# Interface substitutions in a minibinder against a Rhizobium DUF6894 protein

The site on this DUF6894 domain-containing protein from Rhizobium poses a mixed chemical problem. Hydrophobic side chains from helix and strand lie beside acidic loops, so a binder must cover a nonpolar surface while accommodating the charges around it. Structures and outcomes here are computed, and every statement about binding comes from a prediction of the interface, not from a measurement.

Target sequence: MAKYYFHIRMQEGFDPDYDGVDLRSDSGVAEAVSIARRMISELVANDEPIDGLAFEITDDTGALVAELPFQLCASLQ

Starting binder, 84 residues: SNKERFLNAFKILSDIIVAIHPDEPEIAINKVLNIIKERLGEEVAEKGERKFLEFLKKKGLSPEEGLDDFRKIMVEVVKKHLSQ

The predicted pose of the binder on its target:
């Protein structure tokens, strides 16, 4: 298990994830991206505003392992 | 496990909903409670709402002032339910 943090970059600020989620060490980045895409799809399905938002996913060392702009990811689905 | 995946998804989704409605705390609260109601049932959602209202009364807070704590309370209610 490895811990991944789903920070949210916004047009006017940054929402740090202090809790994180435990994912499998051997597939954790792929799993984190899958979760992030699912959350973006849920927001779109509920007509939530997504402009100017992005996930910045880090590992437990603080290294950025993925960045997912909400609008771009929604358009590719 | 599916329970662990749901808890992870709920943590992330509730955080986003609260973050994107900063001036509309009642909207954010209702949306998070509706997710719990739809996925885990009305009883779980009512328990979560009751715990939040008790917290606000004990602390003398408005829903706006307690919004960060609302999310934490909902995560714990969901986590406890999934562990049963």
């Amino acid at each position: 298990m490895a811990k991944y943090y789903f920070h949210i970059r916004m047009q006017e600020g940054f929402d740090p994830d202090y809790d994180g989620v435990d994912l499998r060490s051997d597939s954790g980045v792929a799993e984190a991206v899958s979760i992030a895409r699912r959350m973006i799809s849920e927001l779109v399905a509920n007509d939530e505003p997504i402009d100017g938002l992005a996930f910045e996913i880090t590992d437990d060392t603080g290294a950025l392992v993925a960045e997912l702009p909400f609008q771009l990811c929604a358009s590719l689905q | 496990s599916n329970k662990e995946r749901f808890l992870n998804a709920f943590k992330i989704l509730s955080d986003i909903i609260v973050a994107i409605h900063p001036d509309e705390p009642e909207i954010a609260i209702n949306k998070v409670l509706n997710i719990i109601k739809e996925r885990l049932g009305e009883e779980v959602a009512e328990k979560g709402e009751r715990k939040f209202l008790e917290f606000l009364k004990k602390k003398g807070l408005s829903p706006e002032e307690g919004l960060d704590d609302f999310r934490k309370i909902m995560v714990e209610v969901v986590k406890k339910h999934l562990s049963q």

The binder initially presents its first helix to the site, with I12 and I16 against hydrophobic target residues including M39 and F55. All substitutions are in the binder, and each candidate is compared with the parent, the best design up to that point.

## I12Q/I16V

The I12Q/I16V candidate is predicted to bind much more weakly than the parent. Binder I12 originally touches target F6, V21, M39 and F55, while I16 touches I8, M39, L43 and F55. No reliable complex emerges after substitution. Burying a glutamine amide among nonpolar groups is a plausible cost, although the shortening at position 16 is not tested separately.

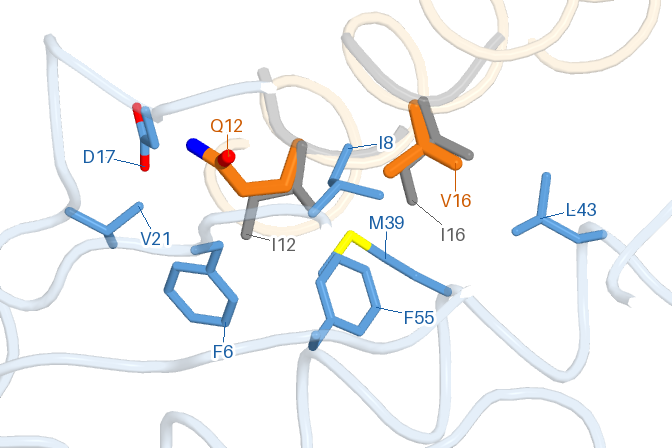
I12Q/I16V near target F6, I8, V21, M39 and F55, with old side chains gray, new ones orange and target residues blue. These views use one predicted model apiece and draw its polar contacts as dashes; the text counts only contacts that most of the models share.

## I12T

On its own, I12T gives much weaker predicted binding. The isoleucine's contacts with target F6, V21, M39 and F55 give way to an uncertain placement of the binder. Threonine keeps the β-branch but is smaller and carries a hydroxyl, which probably finds no partner to replace water in this patch.

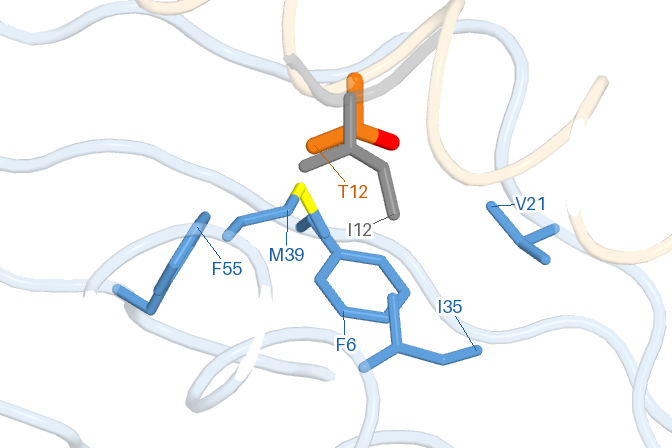
I12T beside target F6, V21, I35, M39 and F55.

## L13M/A19G

With L13M/A19G, the binder is predicted to bind far more weakly. In the parent, L13 rests against target M39 and A19 against target D15, whereas the candidate has no dependable docked structure. Glycine may destabilize the first helix, but its effect cannot be separated from that of the methionine.

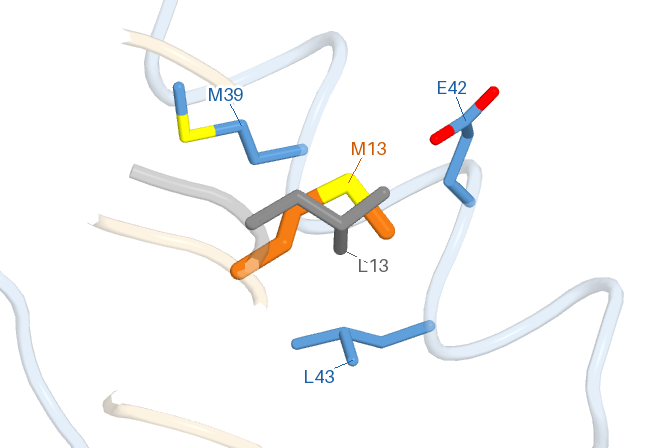
L13M beside target M39, E42 and L43.

## I12A/H21Y

Predicted binding falls sharply for I12A/H21Y. Alanine removes most of the side chain that meets target F6, V21, M39 and F55, and tyrosine replaces a loop histidine that hydrogen-bonds to target E48. The complex cannot be modelled with confidence. An underfilled hydrophobic patch is a likely cause, and the loop change may add to it.

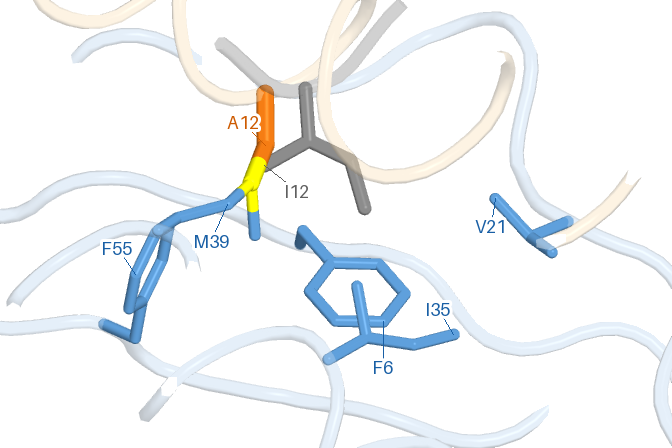
I12A beside target F6, V21, I35, M39 and F55.

## A9V/D15R/H21F

The A9V/D15R/H21F candidate is expected to bind more weakly. V9 retains the alanine's contact with target M39. Binder D15 sits near the like charge of target D15, whereas R15 forms a salt bridge with it and hydrogen-bonds to the backbone of target F6, D15 and P16. F21, however, cannot make the histidine's hydrogen bond and only grazes target E48, which binder I20 also stops touching. These losses may outweigh the improved charge pairing.

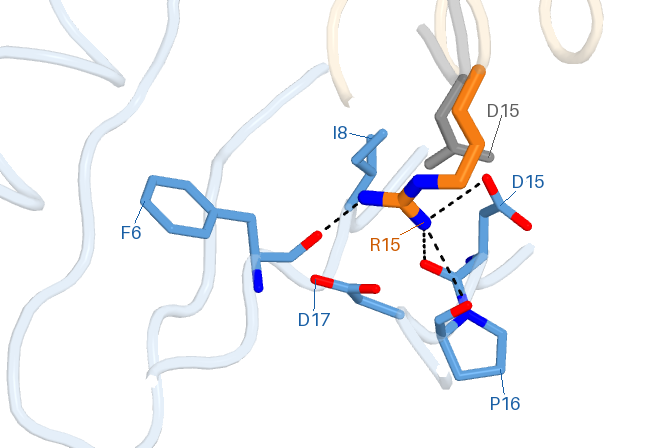
D15R beside target F6, I8, D15, P16 and D17.

## I12N/I16V

Much weaker binding is predicted for I12N/I16V. Both isoleucines lie against target M39 and F55 in the parent, and without them no trustworthy arrangement is found. Like glutamine and threonine, asparagine brings a polar group to position 12, which suggests the same burial penalty. The contribution of I16V remains unresolved.

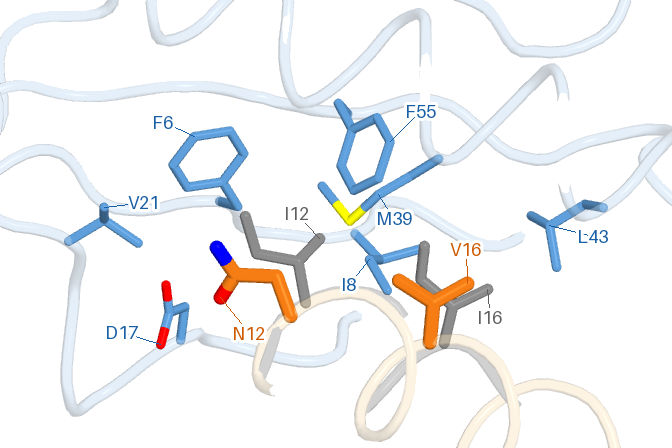
I12N/I16V among target F6, I8, V21, M39, L43 and F55.

## L13W/I20Y

L13W/I20Y is predicted to bind far more weakly. Large aromatic rings replace the leucine next to target M39 and the isoleucine next to target E48, P49 and L53. Crowding at either position could be responsible, but the candidate's placement is too uncertain to locate a clash.

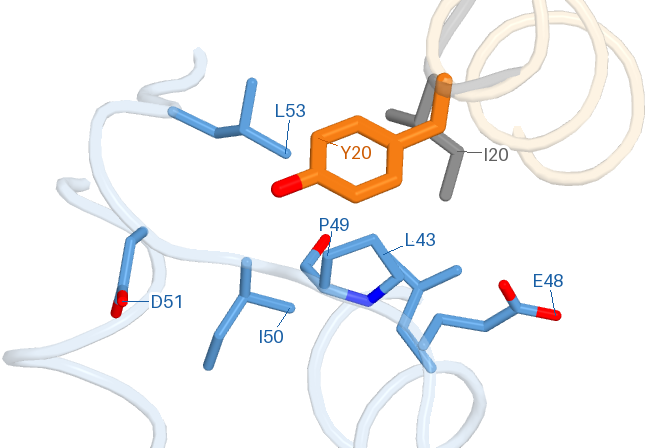
I20Y, laid onto the parent's pose, near target L43, E48, P49 and L53.

## K31Y

K31Y leaves predicted binding essentially unchanged. In the binder's second helix, K31 forms a salt bridge with target E48. Tyrosine gives this up, but lies against target N46 and E48 and hydrogen-bonds to N46. The exchange appears to be roughly even, and the starting design remains the parent.

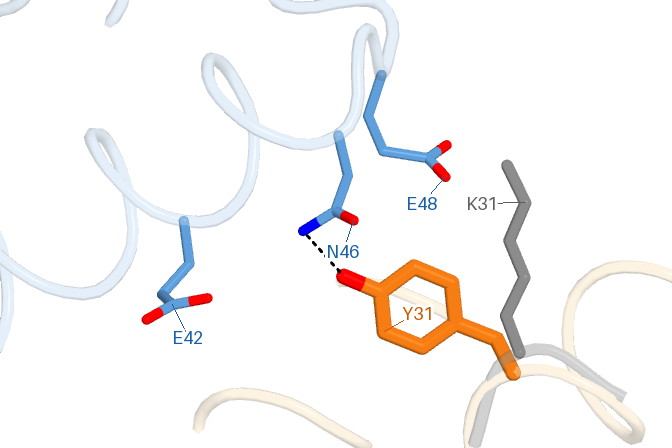
K31Y beside target E42, N46 and E48.

## A9S/L13S

The pair A9S/L13S weakens predicted binding. Both original side chains touch target M39, and the version with serines does not dock convincingly. Small hydroxyl-bearing residues are probably a poor cover for methionine, and serine also favors a helix less than alanine or leucine does.

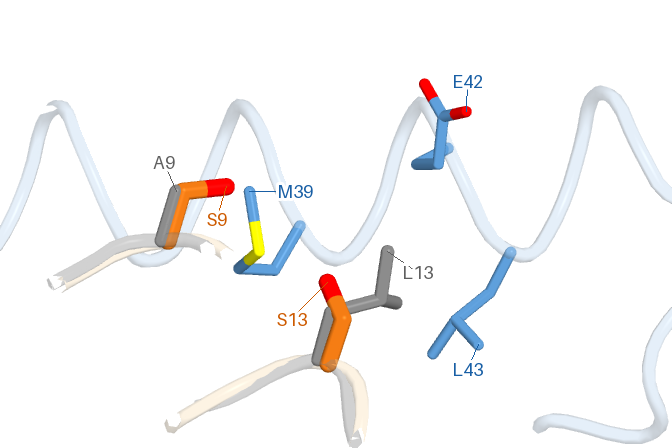
A9S/L13S, laid onto the parent's pose, near target M39, E42 and L43.

## I16R

A binder carrying I16R is predicted to bind much more weakly. The isoleucine sits among target I8, M39, L43 and F55, and no credible complex is obtained with arginine. The likely difficulty is fitting a long, charged side chain into surroundings that offer it little polar compensation.

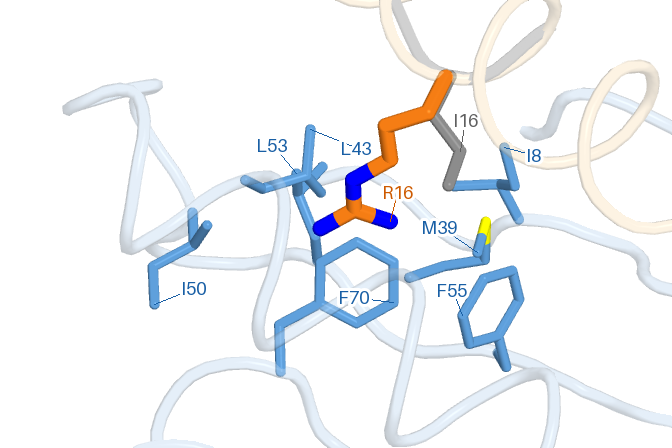
I16R, laid onto the parent's pose, among target I8, M39, L43, L53 and F55.

## D15R

D15R alone is predicted to bind more tightly and becomes the parent. In place of an aspartate facing target D15, the arginine forms salt bridges with target D15 and D17, hydrogen-bonds to the backbone of target F6 and D15, and touches I8. Turning repulsion into attraction plausibly explains the gain. It also implies that the setback with A9V/D15R/H21F arises from one or both of the accompanying substitutions.

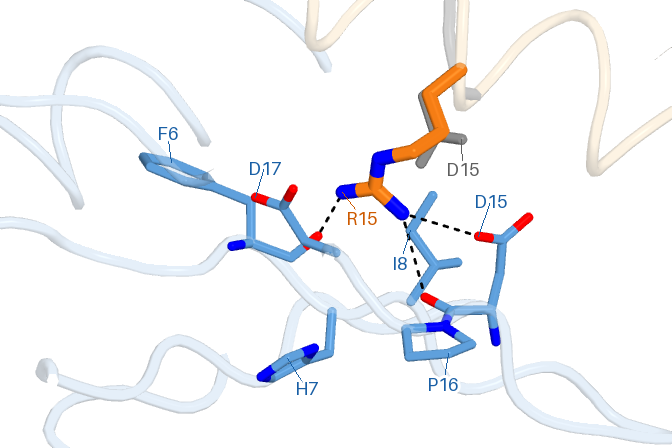
D15R beside target F6, H7, I8, D15, P16 and D17.

## A9R/I12V

Adding A9R/I12V tightens predicted binding, and both substitutions are carried forward. V12 keeps contact with target F6, M39 and F55, and exchanges V21 for I35. Binder I16 meanwhile trades target F55 for F70. R9 still touches target M39 and now reaches R38, despite their like charges, so the contacts do not clearly explain the gain.

Valine has nearly the shape of threonine but no hydroxyl. Its acceptance suggests that position 12 tolerates modest shortening if it stays nonpolar, although the two are tested in different backgrounds.

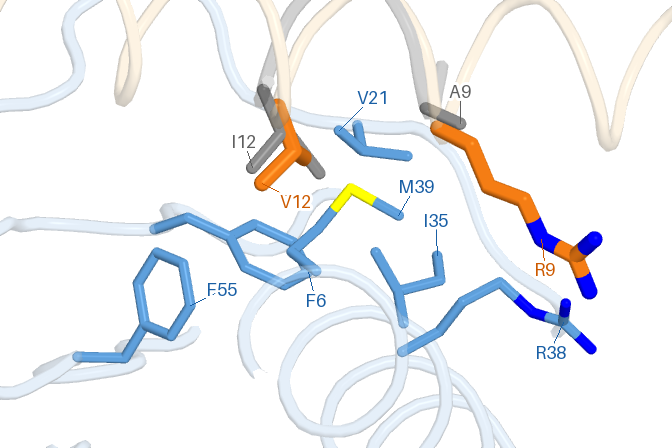
A9R/I12V among target F6, V21, I35, R38, M39 and F55.

## L13A/I16V/K31Y

The L13A/I16V/K31Y candidate is predicted to bind more tightly still and replaces the parent. A13 keeps the leucine's contact with target M39. V16 retains target I8 and L43 and meets M39 and F55 in place of F70, while Y31 again trades the salt bridge to target E48 for a hydrogen bond to N46. Elsewhere, binder N8 and R15 gain hydrogen bonds to the backbone of target D22 and P16, respectively, and binder R9 and V12 lose M39.

Smaller side chains may let the helix settle differently, though no single substitution can be credited. The presence of V16 here points to position 12 as the likelier problem in I12Q/I16V and I12N/I16V.

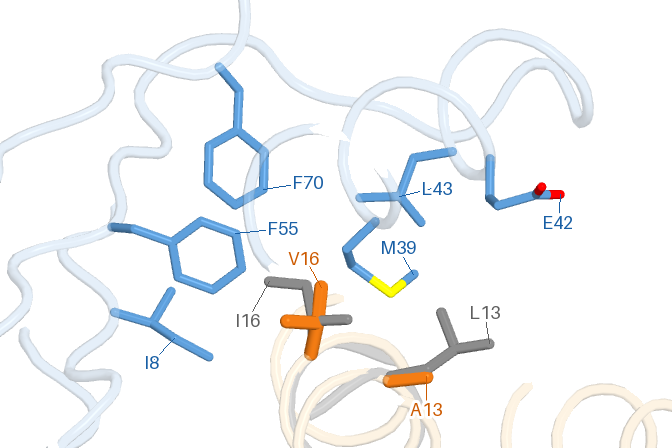
L13A/I16V among target I8, M39, E42, L43, F55 and F70.

## N8Q/A19S

For N8Q/A19S, the prediction is much weaker binding. Q8 preserves the asparagine's contact with target V21 and its hydrogen bond to the D22 backbone. S19 hydrogen-bonds to target D15, which alanine merely touches. These contacts do not account for the decline, and they show that an added hydrogen bond need not improve a design.

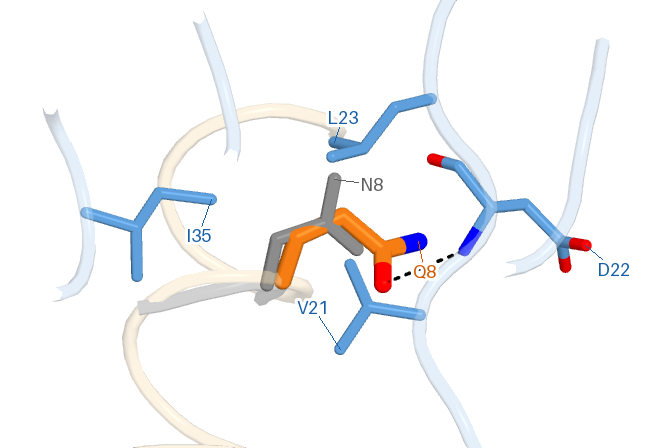
N8Q beside target V21, D22, L23 and I35.

## E4H/I17K/Y31H

E4H/I17K/Y31H lowers predicted binding steeply. In the parent, E4 and I17 only brush target M1 and M39, respectively, while Y31 hydrogen-bonds to target N46 and lies against E48. The candidate yields no reliable binding geometry. Lysine near the hydrophobic patch or the shorter reach of histidine at position 31 could contribute, but the cause is not isolated.

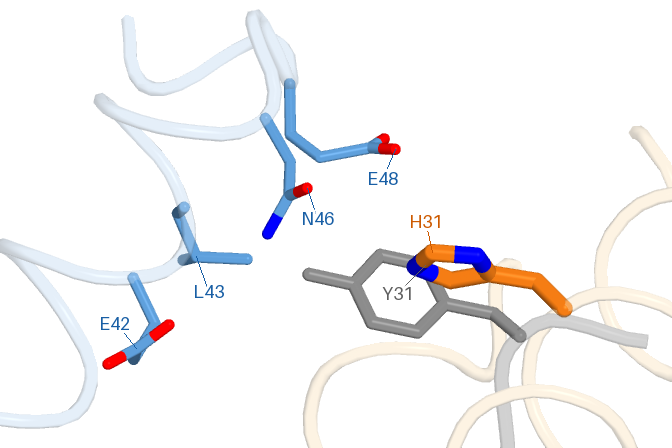
Y31H, laid onto the parent's pose, near target E42, L43, N46 and E48.

## E4Q/R9W

With E4Q/R9W, the binder is predicted to bind more tightly, and both substitutions are kept. Tryptophan removes the like-charge pairing with target R38 and spreads across I35, R38, M39 and E42. Q4 makes no consistent target contact, so W9 is the likelier source of the gain, though it is not tested alone. Binder I17 now rests against target M39, and Y31 adds a hydrogen bond to target E42. In exchange, binder N8 loses its hydrogen bond to the target D22 backbone, and V16 no longer touches target L43.

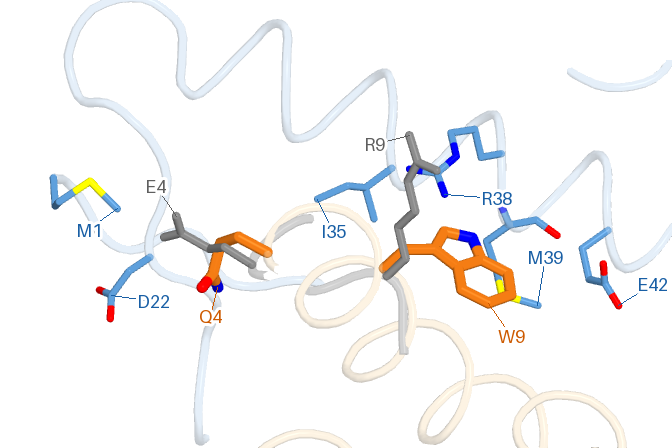
E4Q/R9W near target M1, D22, I35, R38, M39 and E42.

## The resulting design and the preferences of the site

The best design overall is E4Q/A9W/I12V/L13A/D15R/I16V/K31Y. Its interface is modelled with confidence, and it is predicted to bind much more tightly than the starting binder.

Final sequence: SNKQRFLNWFKVASRVIVAIHPDEPEIAINYVLNIIKERLGEEVAEKGERKFLEFLKKKGLSPEEGLDDFRKIMVEVVKKHLSQ

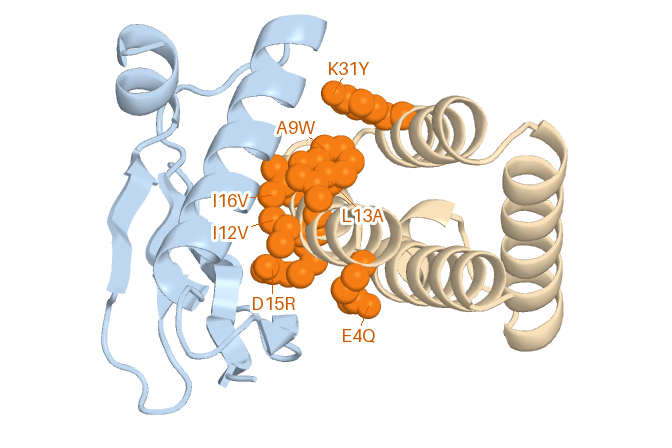
The whole final complex, with the target pale blue, the binder pale orange and side chains that differ from the start as orange spheres.

The predictions favor a first helix with a compact, nonpolar center. Binder positions 12 and 16 suit isoleucine or valine, which together cover target F6, I8, M39 and F55. Alanine suffices at position 13, while position 9 accommodates a broad aromatic ring against target I35, R38, M39 and E42.

At the polar rim, the clearest preference is arginine at binder position 15, facing target D15 and D17. Tyrosine at position 31 can hydrogen-bond to target E42 and N46, although it brings no predicted gain alone. Binder H21 retains its hydrogen bond to target E48, and R71 its salt bridge to target D19.

The predictions argue against polar residues at position 12, arginine at position 16 and an acidic side chain facing the target's aspartates. They also favor keeping A19, I20 and H21, with less certainty, since these are replaced only in combination with other substitutions.